# Side-chain substitutions in a minibinder against Cystatin-A1-like

Our target is Cystatin-A1-like, from Metatheria: MMPRGGLSEARPATEEIQKKVDQVKSQFQKKSNVECTEFKAESYKTQVVAGTIDYVKVHIGNNKYIHMKILEPLTHADNELELLDYQCDKTKDDELVYF

Our starting design is an 80-residue minibinder: GGLEAEIERILNILRGYVPQHLVDEAEDLLRNGSEEIREAIREIAEAYEEMPEEYQDPKNNEIVMRANLRRLRRLRRRQQ

Backbone model:
Amino acid sequence: MMPRGGLSEARPATEEIQKKVDQVKSQFQKKSNVECTEFKAESYKTQVVAGTIDYVKVHIGNNKYIHMKILEPLTHADNELELLDYQCDKTKDDELVYF
Amino acid sequence: GGLEAEIERILNILRGYVPQHLVDEAEDLLRNGSEEIREAIREIAEAYEEMPEEYQDPKNNEIVMRANLRRLRRLRRRQQ
């Protein structure tokens, strides 16, 4: 169990992380004007705050990457994920960091 | 102590991490929301309090709190 507020080490994407990324894909497409031929999570870091924030490295095709900041809020009535922010024009080797 | 003491404890915690207008929104939910809403806000406050100082990010704290409060206001409307 990691301490709250700390950013975890990077881990390979799991099926669960891919499901979360897929849930916010439409939010990303609406906010960006980026064409995605693929939308595959490669790795992620997690921060426990008042909820969970996932920072996810996503391959969007043609060796292009984005980083996504996804909120899983602490709520009993609503588990809908929210895309808080993103960074485009990333490479495979760019480290996931706070943003 | 009682409900009032718990509400004051929670609000005092939140004042240390988020802007006052968000503390005010939380107070309204604490006083006029369900027990489920109160439990959620308590958990939020305790999460901020447990976070190590070196990882505190005021911008992040505010964004997360706004998202949580938005969802709790929605919950309150559905419970009415």

Let's look at the site. The binder's third and fourth helices, with the loop between them, lie against target strands and loops. The target offers nonpolar surface at V49, A50, I53, L71 and L74, a positive charge at K69, and acidic groups at D78 and E82.

Structures and outcomes here are all computed, with each effect judged by a predicted interface score and nothing measured in a lab. Every variant is built on the current lead and compared with it, and substitutions always refer to the binder.

## R74Y/L75I

We begin on helix 4, where R74 forms a salt bridge with target D78 and L75 rests against target A77. The variant comes out level with the starting design. Y74 finds no stable partner and I75 meets target T75, so the salt bridge looks dispensable in this combination.

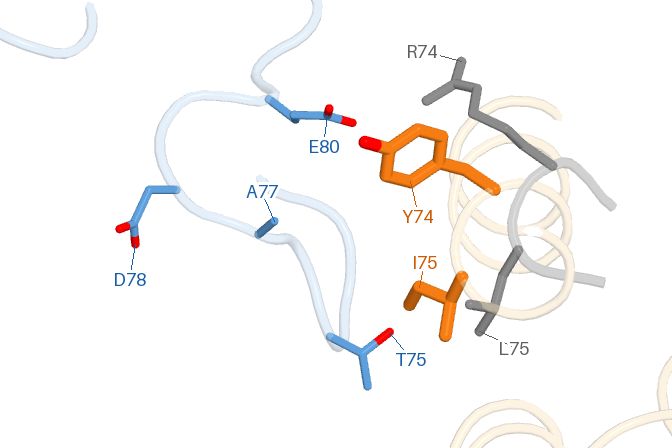
R74Y/L75I near target T75, A77, D78 and E80, with old side chains gray, new ones orange and target residues blue. Dashes in these pictures mark polar contacts in a single prediction; the text goes by what most predictions agree on, which may be fewer bonds.

## Y48W

On helix 3, Y48 lies against target A50. Tryptophan makes no real difference by the score. It only grazes A50, binder V64 and N68 lose their contacts with that residue, and binder E43 gains a hydrogen bond to target H76. Losses and gains may cancel.

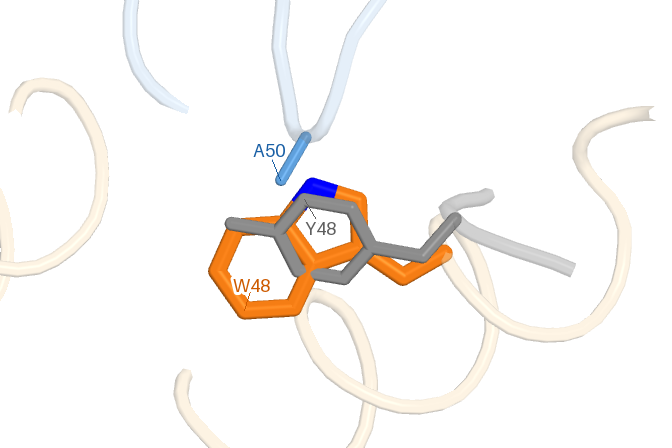
Y48W beside target A50.

## E50W

Binder E50, also on helix 3, just brushes target R4. With tryptophan here, the prediction is about the same. W50 makes no lasting contact, which suggests that its large ring has little to bury itself against.

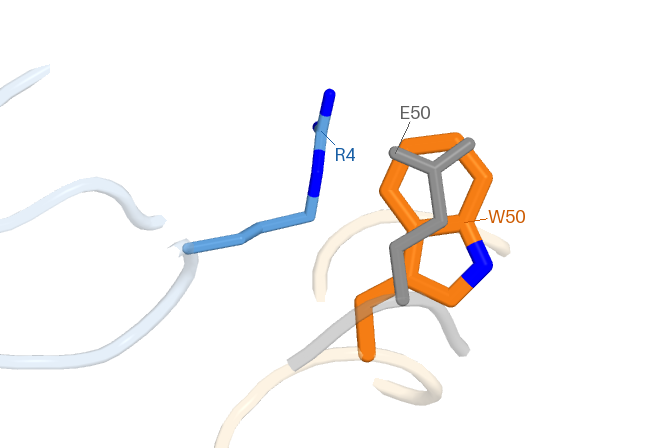
E50W beside target R4.

## Y55R

In the binder's connecting loop, Y55 sits against target G5 and G6. Arginine is expected to leave affinity essentially unchanged. It keeps the G6 contact, while binder R71 exchanges packing against target D78 for a salt bridge. The aromatic ring seems not to be essential.

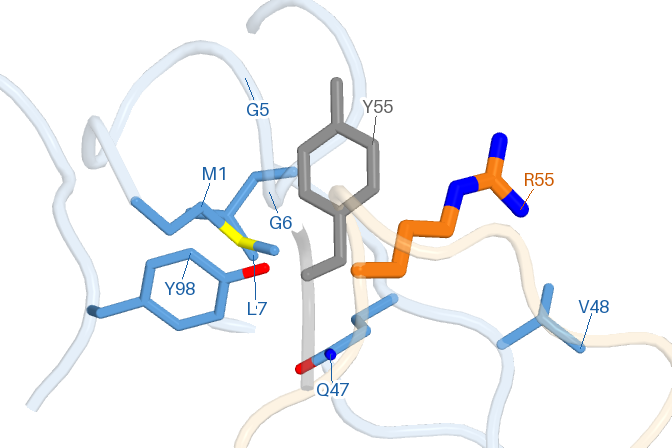
Y55R among target residues including G5, G6, Q47 and V48.

## R74L

Now we replace R74 alone, the partner of target D78. The result is a tie. L74 has no steady contact, and binder Y48 and V64 lose touch with target A50 and V49, respectively. Again, this salt bridge appears to contribute little.

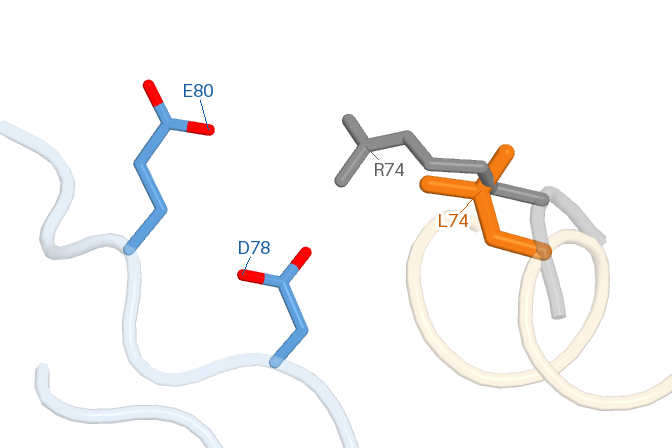
R74L near target D78 and E80.

## E43V

On helix 3, E43 only skims target L74. Valine comes out neither ahead nor behind in the prediction. Its contact is just as faint, so the nonpolar side chain probably buries little extra surface.

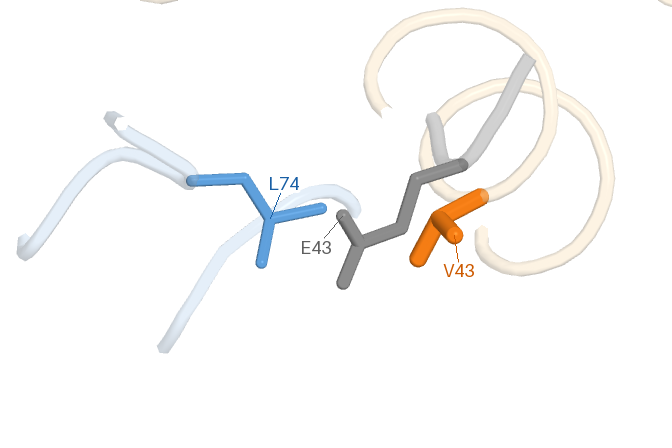
E43V beside target L74.

## L75F

Binder L75 leans on target A77, and here it becomes phenylalanine. By the score, the two are comparable. The ring meets the same alanine, which may offer little more to a larger partner. The starting design is still the current lead.

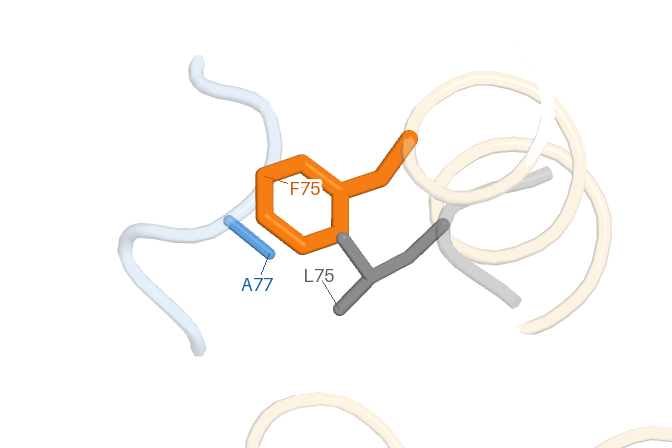
L75F beside target A77.

## M51E

Back in the binder's loop, M51 nestles against target V49. Glutamate is inferior by the score, and the substitution is dropped. The complex cannot be placed with confidence, so we have no new contacts to read. A charge next to a nonpolar valine is a plausible cause.

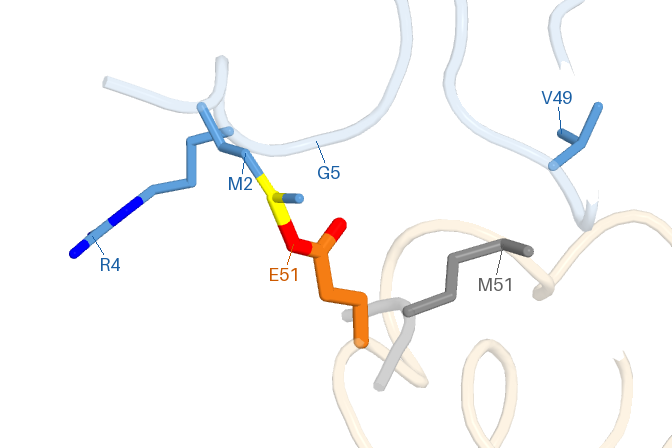
M51E near target M2, R4, G5 and V49.

## E39A/N60Q

E39, on helix 3, has no regular target partner, while N60, on helix 4, hydrogen-bonds to target K69. This pair comes out far ahead in the prediction and becomes the current lead.

Q60 hydrogen-bonds to the target's Q47, Y55, K69 and Y98, and lies against its I53 and Y98. Binder N68 also gains contact with target P73. Glutamine is one methylene longer than asparagine, which may carry its amide into that polar cluster. Since A39 still has no partner, Q60 is the likelier contributor, though this variant does not separate them.

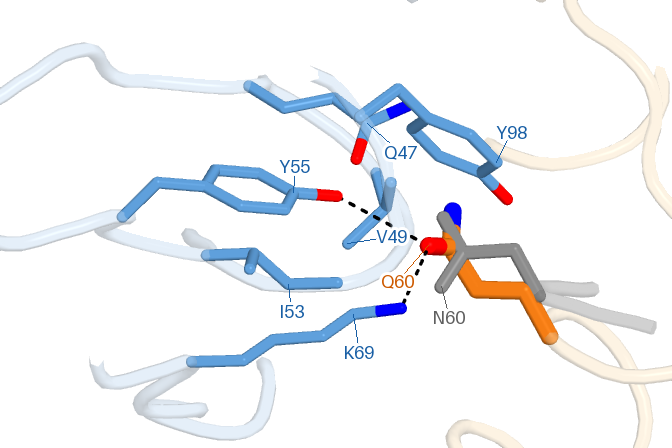
N60Q among target Q47, I53, Y55, K69 and Y98.

## M51E with A39 and Q60 in place

In the current lead, M51 touches target G5 as well as V49. Glutamate here is expected to reduce affinity greatly, and methionine stays.

E51 makes no steady contact, and the binder shifts. Its A47 leaves target A50, its Y55 moves from the target's glycines to V49, and its E54 bonds to the backbone of target G6. Methionine's nonpolar contact probably helps seat the loop.

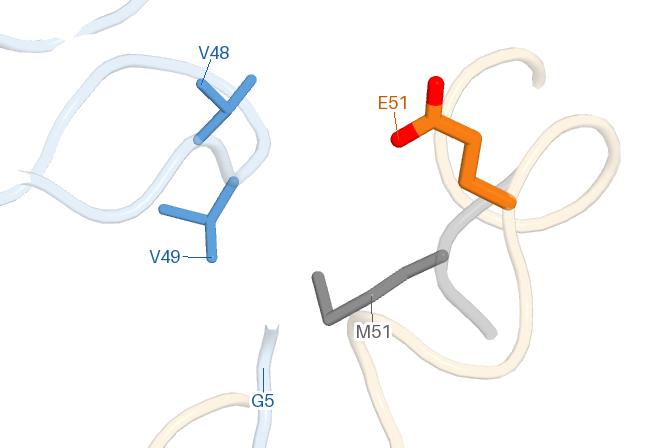
M51E near target G5, V48 and V49.

## I63A

On helix 4, I63 presses against target L84. Trimming it to alanine gives a variant that is superior by the score, and we carry it forward. A63 scarcely reaches target L71 and L84, while binder N68 gains a hydrogen bond to the backbone of target T75. Perhaps less bulk lets the helix settle better, although the local contacts alone do not explain the gain.

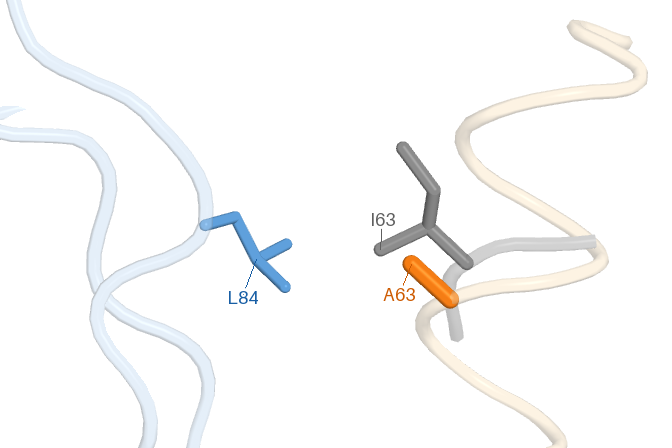
I63A beside target L84.

## Q60V

At this point Q60 contacts target I53 and hydrogen-bonds to target K69 and Y98. Valine falls far behind in the prediction. It only brushes those residues, and binder E50 loses a salt bridge to target R4. Valine's side chain is short and cannot hydrogen-bond, which likely leaves the polar cluster unsatisfied.

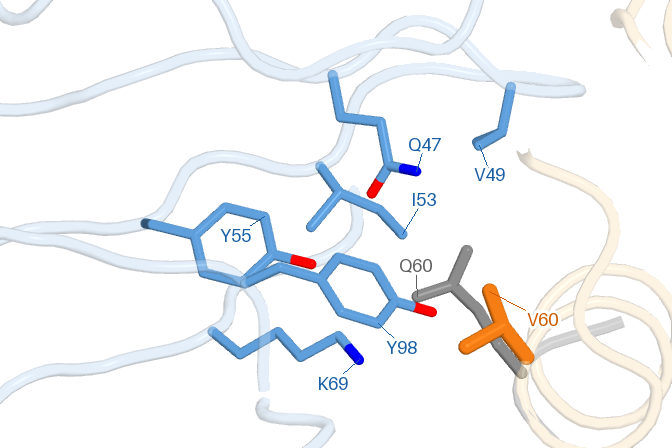
Q60V among target residues including I53, K69 and Y98.

## Q60S

What about serine in place of the same glutamine, facing target I53, K69 and Y98? It is far inferior by the score, so Q60 stays. S60 keeps only the bond to K69, and binder D57 loses its bond to target Y98. Polarity alone seems insufficient: serine, like the original asparagine, probably lacks the reach.

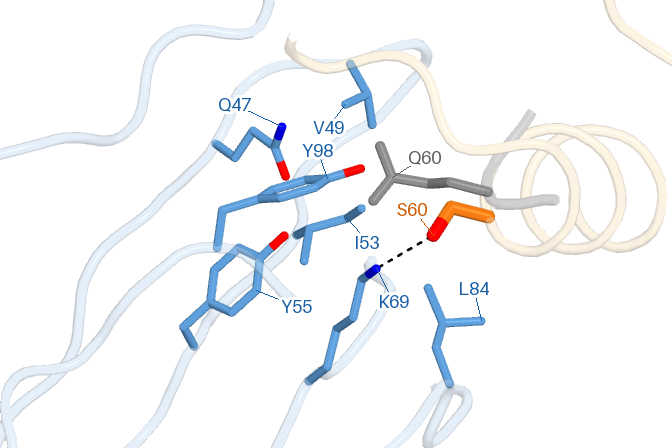
Q60S among target residues including Q47, Y55, K69 and Y98.

## Y55N/N68Y

Binder Y55 rests on target G5 and G6. N68, on helix 4, touches target P73 and hydrogen-bonds to the backbone of target A50, L74 and T75. Together the substitutions are expected to enhance affinity, and this variant becomes the current lead.

N55 bonds to the backbone of target V48. Y68 keeps the backbone bonds to A50 and L74 while fitting against target A50, P73, L74 and A77. Binder P52 also meets target V48. Tyrosine may suit this spot between target loops because it combines hydrogen bonding with a broad ring, but we cannot divide the credit between the substitutions.

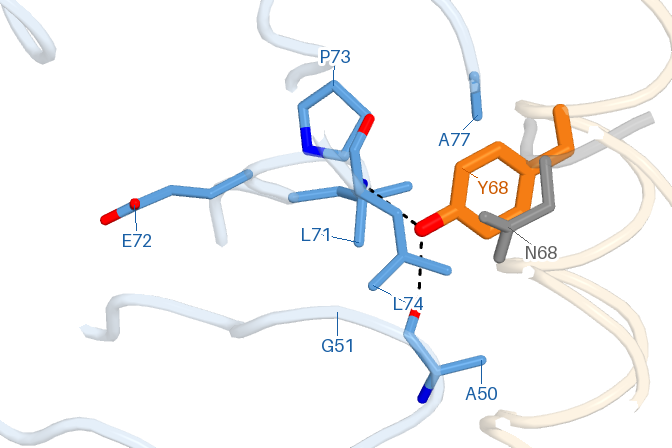
N68Y among target residues including A50, P73, L74 and A77.

## A67S

A67, on helix 4, now sits against target E82. Serine comes out ahead in the prediction and joins the current lead. S67 hydrogen-bonds to E82, and a small hydroxyl-bearing side chain plausibly suits a carboxylate better than a methyl does. Nearby, binder R71 gains a bond to the backbone of target D78, while binder R74 loses a salt bridge to target E80.

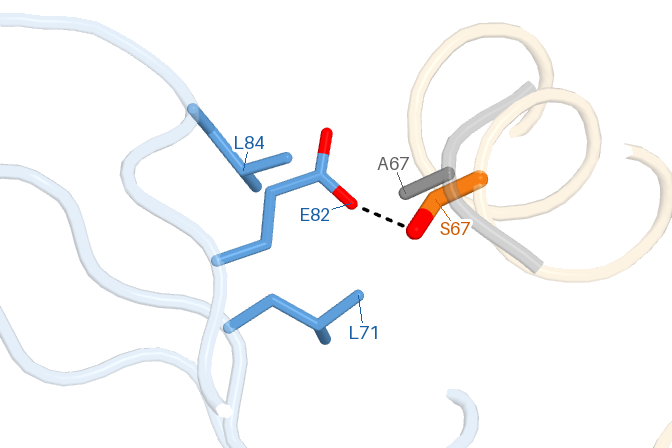
A67S near target L71, E82 and L84.

## E43L/Y68V

Here E43 contacts target L74 and H76, and Y68 spans target A50, P73 and L74. A large reduction in affinity is expected from this pair, and it is not kept.

L43 retains only L74. V68 merely grazes P73, without the backbone hydrogen bonds. Since valine was tolerated at position 43 earlier, losing the tyrosine is the likelier cause, though it is not tested alone.

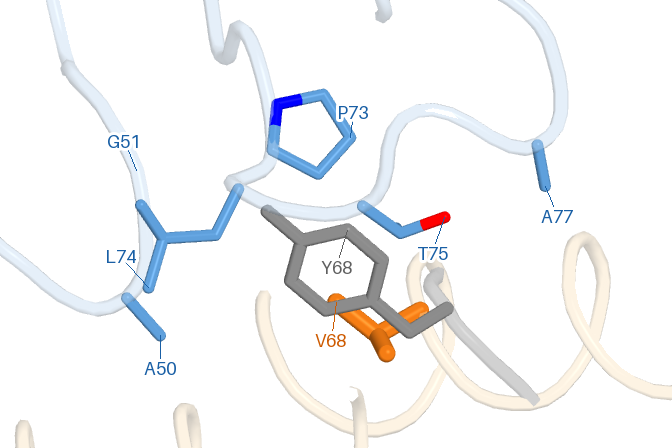
Y68V near target residues including A50, P73 and L74.

## N55E/Y68N

Binder N55 bonds to the backbone of target V48, and Y68 to that of target A50 and L74. By the score, this variant is far inferior, leaving the current lead in place.

E55 lies against target P3, G5 and G6, N68 keeps only the bond to A50, and binder P52 loses target V48. Both the lost ring packing and the altered loop contacts could contribute.

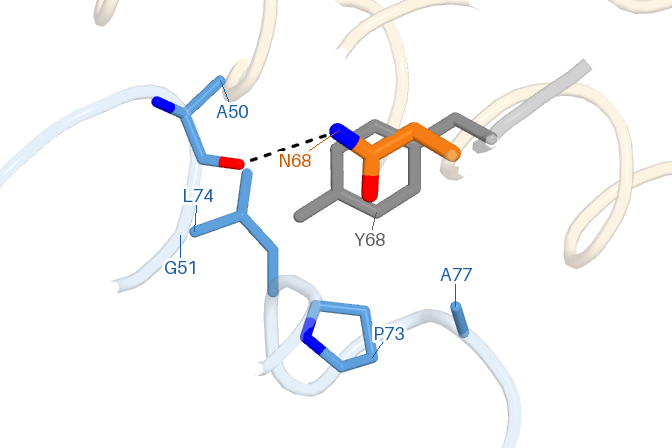
Y68N near target residues including A50, P73 and L74.

## E39A/Y55N/N60Q/I63A/A67S/N68Y

The best design overall comes from the A67S variant: GGLEAEIERILNILRGYVPQHLVDEAEDLLRNGSEEIRAAIREIAEAYEEMPEENQDPKQNEAVMRSYLRRLRRLRRRQQ

It is far superior to the starting design by the score, and its interface is predicted with confidence.

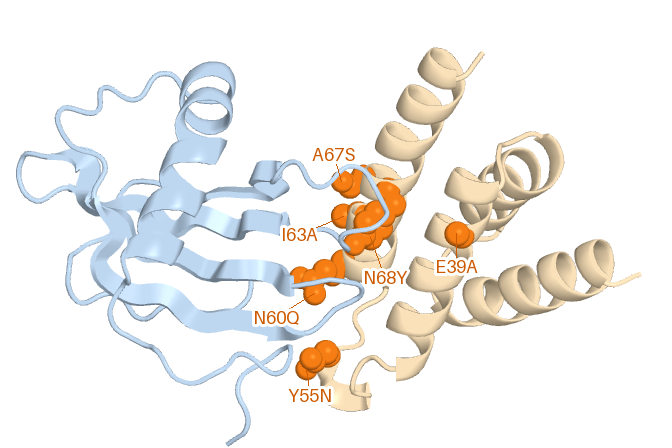
The whole final complex, with the target pale blue, the binder pale orange and side chains that differ from the start as orange spheres.

So what does this target want from a binder? On helix 4, the predictions favor glutamine at position 60, apparently long and polar enough to engage target Q47, Y55, K69 and Y98. They favor tyrosine at 68, against target A50, P73 and L74, together with asparagine at binder loop position 55, although that evidence comes from paired substitutions.

Small side chains are favored at binder positions 63 and 67: alanine opposite target L84, and serine opposite target E82. In the loop, nonpolar M51 is favored against target V49. Binder R70 and R71 pair with target E82, and binder I44, A47 and V64 supply nonpolar contacts, but none of these is varied here.

The predictions argue against glutamate at binder position 51, short side chains at 60, and combinations that remove the ring at 68. The substitutions tried on the starting design at 43, 48, 50, 74 and 75 change little, even when they add a large aromatic ring.